# Shaping a minibinder for a PadR family regulator

A lone tryptophan sat among the histidines, arginines and other residues of this binding site, a patch of helices and loops on a PadR family transcriptional regulator from Actinomycetota. The binder was a helical protein of 82 residues.

Target sequence: MNLSRLMVLGSLAGHGPRHGHQIRREAELTRVGDWGGVSAGGLYRELRTMEEEGMVEPVRTEQVGRRPARTVYAITTEGRRELQILWERAIVDLSYVSDALGVALLFGGCADRLELGKLLATRRAMIATTLERLRGDRASGEAKGHLSPVASAVMRRGELHLEAELAWHEEFGRVLDEPGASPGNVEPSIGRAALPAS

Starting binder: SKDAKIALAAIMMEFALPSGTITPEKLAKDLKELGKESKKVKKAADVAIKAIKDGKSKGEILNALFDFMEDNGIDNLSDLFN

A model of the two together, with the target as the first chain:
Amino acid sequence: MNLSRLMVLGSLAGHGPRHGHQIRREAELTRVGDWGGVSAGGLYRELRTMEEEGMVEPVRTEQVGRRPARTVYAITTEGRRELQILWERAIVDLSYVSDALGVALLFGGCADRLELGKLLATRRAMIATTLERLRGDRASGEAKGHLSPVASAVMRRGELHLEAELAWHEEFGRVLDEPGASPGNVEPSIGRAALPAS
Amino acid sequence: SKDAKIALAAIMMEFALPSGTITPEKLAKDLKELGKESKKVKKAADVAIKAIKDGKSKGEILNALFDFMEDNGIDNLSDLFN
């Protein structure tokens, strides 16, 4: 999925004509690089590609104050069609996240129960700390009227993922307490390794 | 202050999102209040207020704020409080 294209087209459709620096500022301000995987270099590259493809078009050259001269782009009719397609695909796309923990447990093993237990405890503590920070940030933003319902729901989705991780840690602790979960009895389970973590 | 920086980031992020619900008037009001702690934030509020008075769209107001930051060498929102 080309998320840089989706972001640029969405920015132009929602905010009107703008140059690449303004789009980059929006990406930085929304932190879409952190949660959406959109890099600054990707945005400029995508602008050039979309201009060649007719998804965006230059509408003027702008120079204000001491800033460099910059090309202002607008979304085209073809760009709006592409935006709709990408938007639909992004909503129904089940993004696959690498399951480092699953791979470690299934292929790296559980033989050292003491070391595994320490690593799992560290992982759980990191998740709990991150969850509390996210809960605090969302509660503060809601109380101050700084979050729309949609933005709050997106943040809550992140909390729900971390809550599921904590629930899994409780369940897995019970699995490790079962007879036959001792070191040396690790068996790969291809079917069980397919569940996404996010 | 730390609270003011967090509030600024939240307000600006919500205004910047095409799906965001913060109106230009609310943005200007919130920036004006935060501007009590910083001259740069107060100037940003003045930029927003002028753009609203000039009938600029939400996107144009956002662009005016980005231009203000660039003209003043402001790379990050937190730099508005320096």

All structures and binding effects here came from modelling, and none is an experimental finding. Each mutant was built on the current lead, the best design up to that point, and compared with it. Residues belong to the binder unless identified as the target's.

## Mutant 1

With aspartate in place of Glu70, predicted binding held steady. In helix 4, the glutamate had rested against the target's His21 and Arg67 and formed a salt bridge with its Arg70. The shorter acid kept that bridge, added another to the target's Arg25 and hydrogen-bonded to its His21. Either acid apparently suited this basic patch, and the lead kept glutamate.

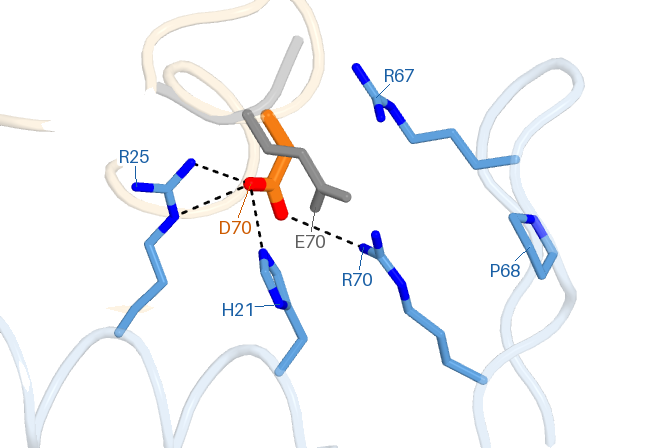
Aspartate (orange) in place of Glu70 (gray), with the target's His21, Arg25, Arg67 and Arg70 in blue. These views use one predicted model apiece and draw its polar contacts as dashes; the description keeps to bonds found in a majority of the models.

## Mutant 2

There was reason to expect that histidine in place of Glu14 weakened binding. The helix 1 glutamate had lain against the target's Leu147 and Ser148, hydrogen-bonding to the serine's side chain and backbone. The mutant could not be placed reliably, but a bulky ring may have fitted this loop poorly.

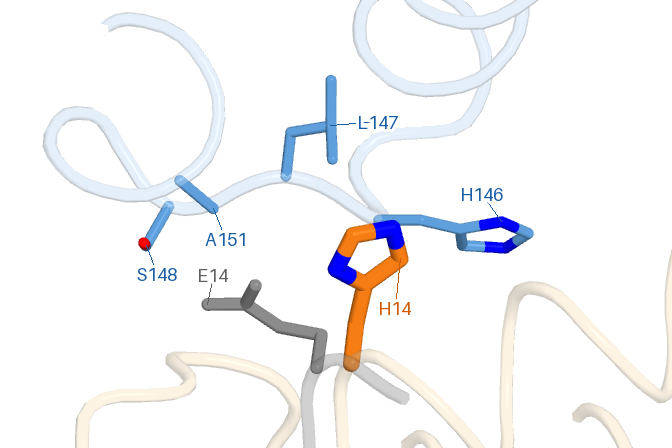
Histidine in place of Glu14, near the target's His146, Leu147 and Ser148.

## Mutant 3

Glutamine in place of Ala10, isoleucine in place of Glu14 and phenylalanine in place of Asn63 produced much weaker predicted binding. Ala10 had nestled against the target's His146, while Glu14 and Asn63 had hydrogen-bonded to its Ser148 and Arg18, respectively. No dependable structure emerged. Two polar side chains had become hydrophobic and a small one had grown, so blame could not be assigned.

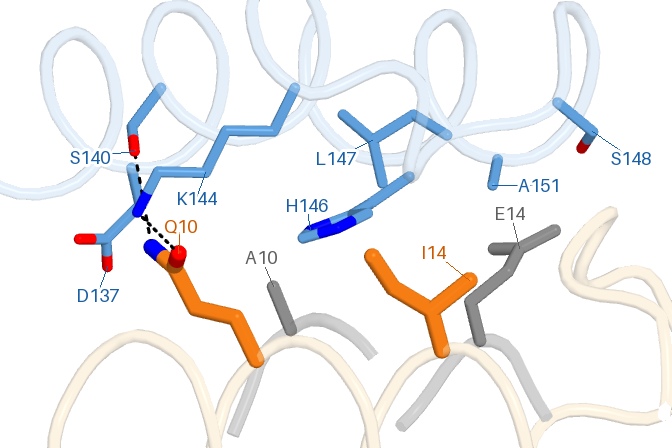
Isoleucine in place of Glu14 and glutamine in place of Ala10, near the target's His146, Leu147 and Ser148.

## Mutant 4

The variant with serine in place of Met12 and histidine in place of Gly59 was modelled as a far worse binder than the current lead. Met12 had covered the target's Leu29, and Gly59, in helix 4, had grazed its His15 and Arg18. The new arrangement was uncertain, leaving lost hydrophobic contact and crowding as possible causes.

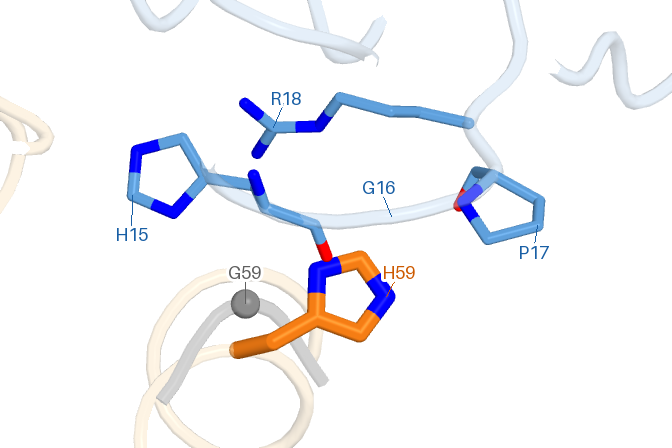
Histidine in place of Gly59, near the target's His15 and Arg18.

## Mutant 5

Next came histidine in place of Glu70, and predicted affinity fell. Its contacts could not be established, but a mostly neutral histidine would forfeit the salt bridge to the target's Arg70. Since aspartate had been tolerated, charge probably mattered more than length.

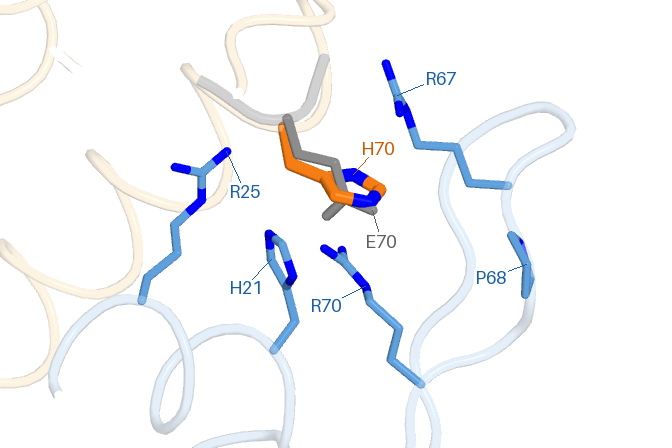
Histidine in place of Glu70, near the target's His21, Arg25, Arg67 and Arg70.

## Mutant 6

For tyrosine in place of Leu62, computed affinity was severely compromised. The helix 4 leucine had leaned on the target's His15. Modelling gave no trustworthy complex, though the larger, rigid ring plausibly lacked room.

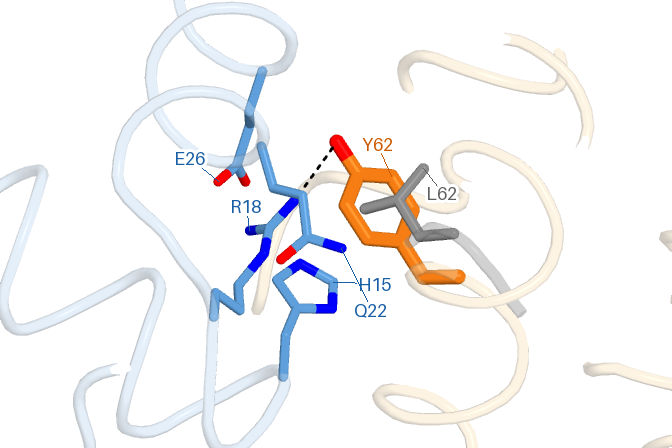
Tyrosine in place of Leu62, near the target's His15, Arg18, Gln22 and Glu26.

## Mutant 7

With asparagine in place of Lys58, glycine in place of Glu60 and phenylalanine in place of Leu77, predicted binding was lower. Only Leu77, in helix 5, had made substantial contact, against the target's Leu29. The binding mode was left unresolved. Phenylalanine may have disturbed that contact, or glycine may have loosened helix 4.

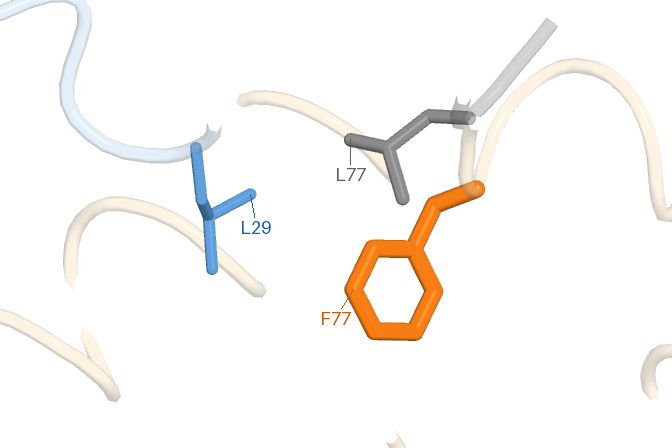
Phenylalanine in place of Leu77, near the target's Leu29.

## Mutant 8

Serine in place of Asp75 was expected to make binding neither stronger nor weaker. Both versions of this loop residue hydrogen-bonded to the target's Arg25 through their own backbone, which probably explained why the side chain mattered little. The lead kept aspartate.

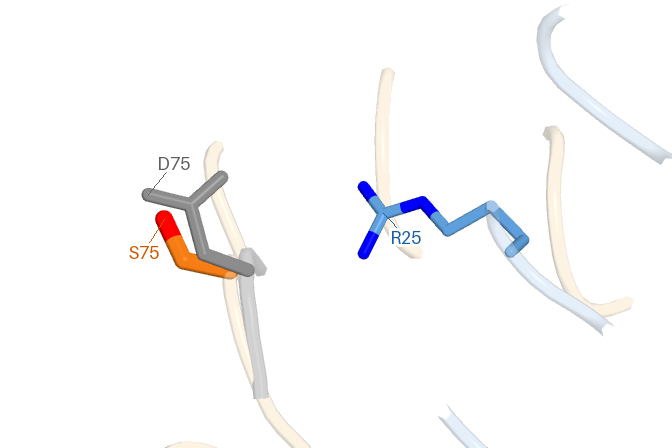
Serine in place of Asp75, beside the target's Arg25.

## Mutant 9

Arginine in place of Pro18 produced weaker predicted binding. The proline, in the loop after helix 1, had only brushed the target's Gly10, Gly14, His15 and Glu26. Arginine's position remained unclear; it may have crowded this surface or cost the loop its rigidity.

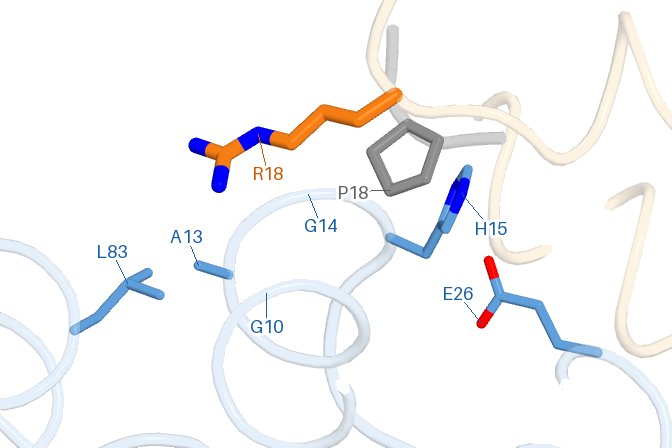
Arginine in place of Pro18, near the target's Gly10, Gly14, His15 and Glu26.

## Mutant 10

The variant with lysine in place of Ile6, aspartate in place of Glu70 and lysine in place of Gly73 was a better predicted binder and became the current lead. Ile6 had had no steady partner, whereas Lys6 formed a salt bridge from helix 1 to the target's Asp137. Asp70 paired with the target's Arg25 and Arg67 and hydrogen-bonded to its His21. Position 73 still made no lasting contact. Because Asp70 alone had changed little, Lys6 was the likeliest contributor, though it was never tested separately.

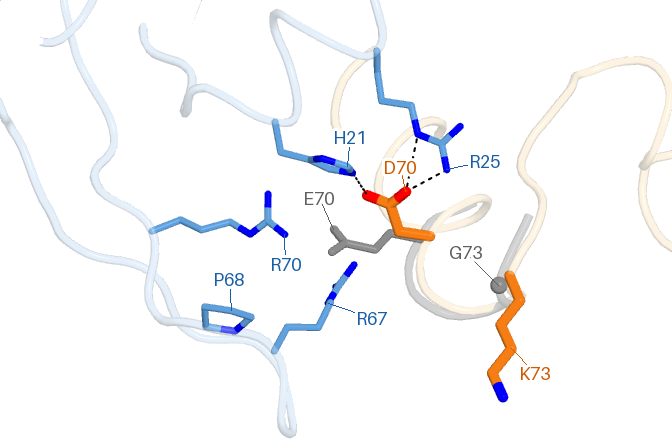
Aspartate in place of Glu70 and lysine in place of Gly73, with the target's His21, Arg25, Arg67 and Arg70.

## Mutant 11

With aspartate in place of Glu14, predicted affinity was neither raised nor lowered. The shorter side chain gave up packing against the target's His146, Leu147 and Ser148 but preserved both hydrogen bonds to that serine. The packing therefore seemed dispensable. The swap was not kept.

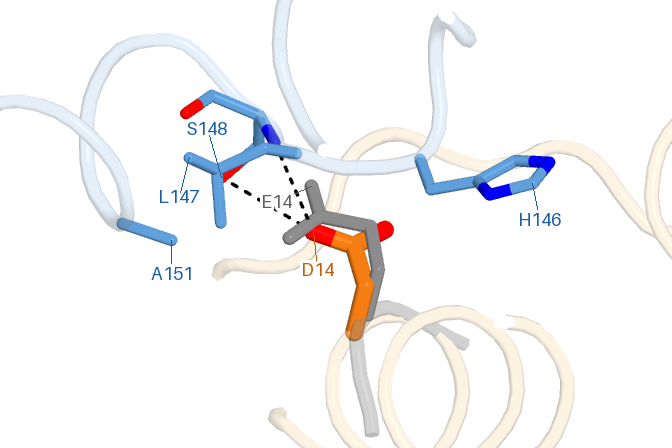
Aspartate in place of Glu14, beside the target's His146, Leu147 and Ser148.

## Mutant 12

For serine in place of Ala7 and asparagine in place of Glu14, computed affinity improved, and both swaps entered the lead. Ala7 had skimmed the target's His146, and serine also lightly touched its Lys144. Asn14 traded the bonds to the target's Ser148 for one to the backbone of its His146. Position 14 apparently needed no charge, but credit could not be divided between the swaps.

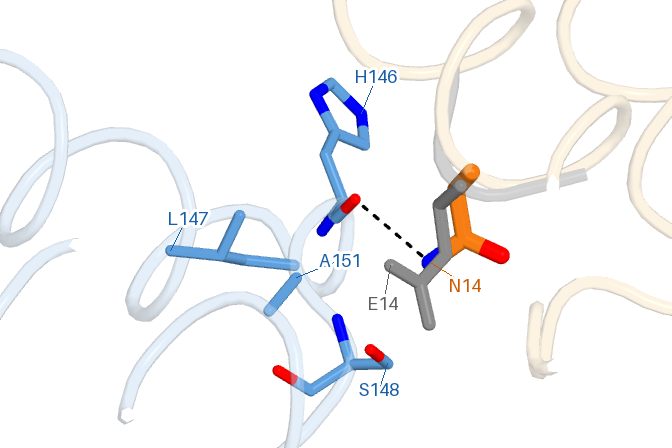
Asparagine in place of Glu14, beside the target's His146, Leu147 and Ser148.

## Mutant 13

With serine in place of Leu62 and arginine in place of Asp75, predicted binding was essentially unchanged, as was the lead. Ser62 lost leucine's contact with the target's His15, which Pro18 now rested against, perhaps compensating. Arg75 retained the backbone bond to the target's Arg25 despite the reversed charge. Elsewhere, Asp3 gained a salt bridge to the target's Lys144, and Ala16 left its Leu29.

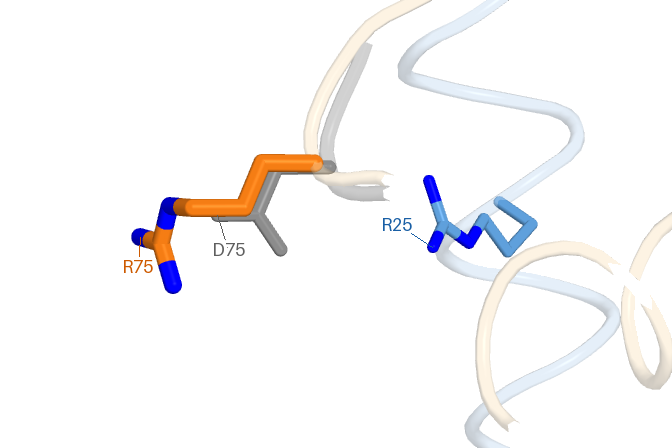
Arginine in place of Asp75, beside the target's Arg25.

## Mutant 14

Phenylalanine in place of Met12 and leucine in place of Met13 were expected to weaken binding. They still met the target's Leu29 and Thr30, respectively, but Ala16 and Leu17 lost their contacts with those same residues. The flexible methionines may have let helix 1 settle closer.

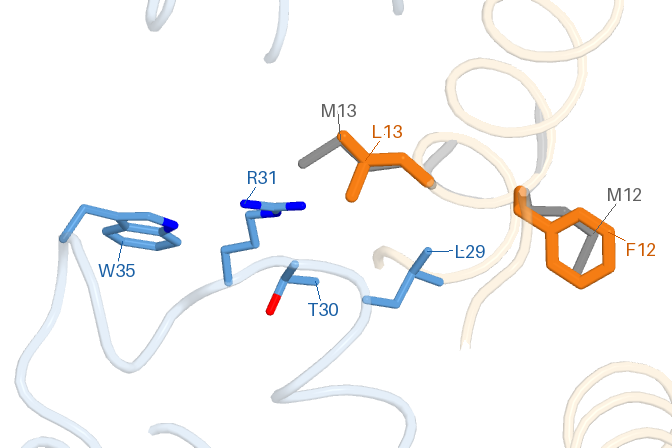
Phenylalanine in place of Met12 and leucine in place of Met13, near the target's Leu29, Thr30 and Trp35.

## Mutant 15

Isoleucine in place of Phe66 produced tighter predicted binding and was carried forward. From helix 4, the ring had spanned the target's Gln22, Arg25, Glu26 and Leu29. Isoleucine touched only the first two, while Met69 shifted from the target's Arg25 to its Leu29. The smaller side chain may have allowed a better hydrophobic pairing and spared the target's charged Glu26 a nonpolar neighbour.

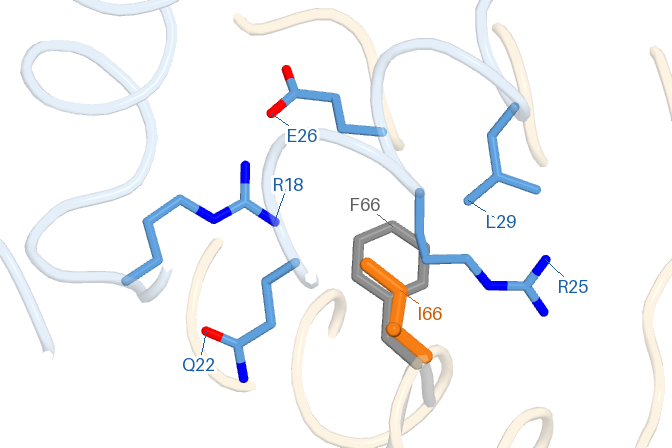
Isoleucine in place of Phe66, near the target's Gln22, Arg25, Glu26 and Leu29.

## Mutant 16

The variant with glutamine in place of Asp3 and tyrosine in place of Gly59 was a far worse predicted binder than the current lead. Gln3 lost the salt bridge to the target's Lys144. Tyr59 pressed against the target's Gly14 and His15, where glycine had made only glancing contact. Despite some gains elsewhere, Leu62 lost the target's His15, and Asn63 and Ile66 its Gln22. The ring may have displaced helix 4, although the lost bridge could also have contributed.

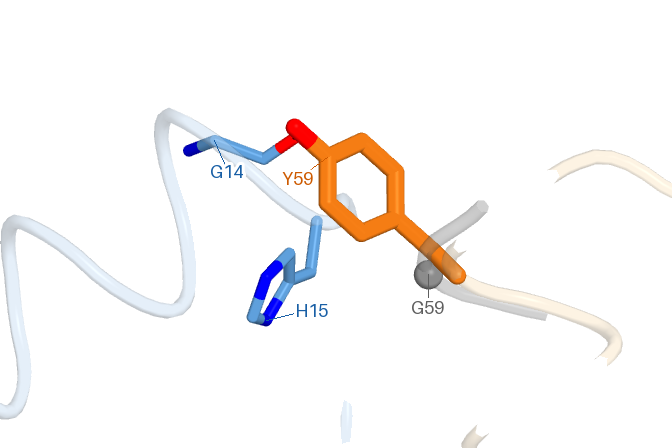
Tyrosine in place of Gly59, against the target's Gly14 and His15.

## Mutant 17

With tyrosine in place of Phe15 and isoleucine in place of Thr21, predicted affinity dropped. Either ring scarcely reached the target's His15. Ile21, in a loop, added the target's Leu147 to threonine's contact with its Ser148, and Ile22 gained its His146. These extra contacts did not explain the decline.

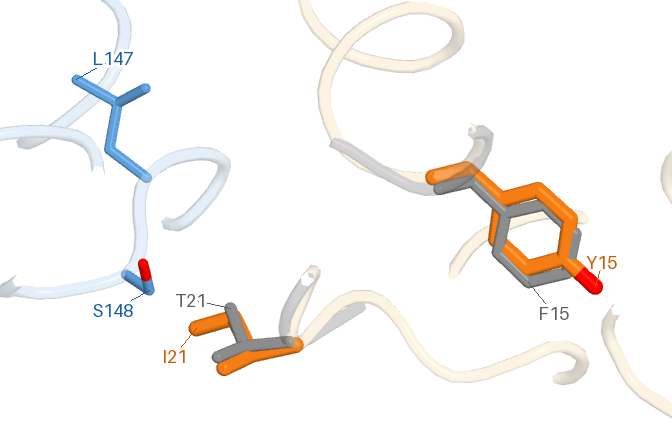
Isoleucine in place of Thr21 and tyrosine in place of Phe15, with the target's Leu147 and Ser148.

## The final design and what the target favored

Mutant 15 was the overall best, with a confidently modelled interface and far better predicted binding than the start. It carried six swaps, to Lys6, Ser7, Asn14, Ile66, Asp70 and Lys73.

Final binder: SKDAKKSLAAIMMNFALPSGTITPEKLAKDLKELGKESKKVKKAADVAIKAIKDGKSKGEILNALIDFMDDNKIDNLSDLFN

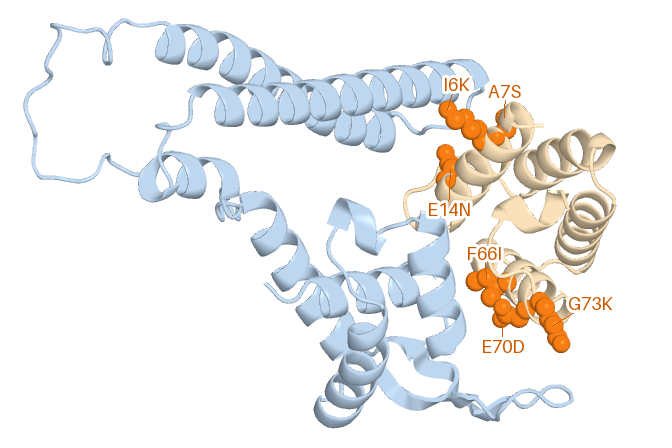
The final complex, with the target pale blue, the binder pale orange and the changed side chains as orange spheres.

The predictions favored hydrophobic cover for the target's Leu29, Thr30 and Trp35, supplied by Met12, Met13, Ala16, Leu17, Met69 and Leu77, and isoleucine over phenylalanine at position 66. On helix 1, Ala10 and Ile11 packed against the target's His146, and position 14 suited a compact hydrogen-bonding side chain such as asparagine. Asp3 and Ser7 engaged the target's Lys144, and Lys6 its Asp137. On helix 4, Asn63 hydrogen-bonded to the target's Arg18, and acids at positions 70 and 71 matched its Arg25 and Arg67. Position 75, binding through its backbone, tolerated varied side chains.

The predictions argued against histidine at 14 or 70, arginine at 18, tyrosine at 62 and replacing both helix 1 methionines. They also favored leaving Gly59 small, although rings there were tried only alongside other swaps.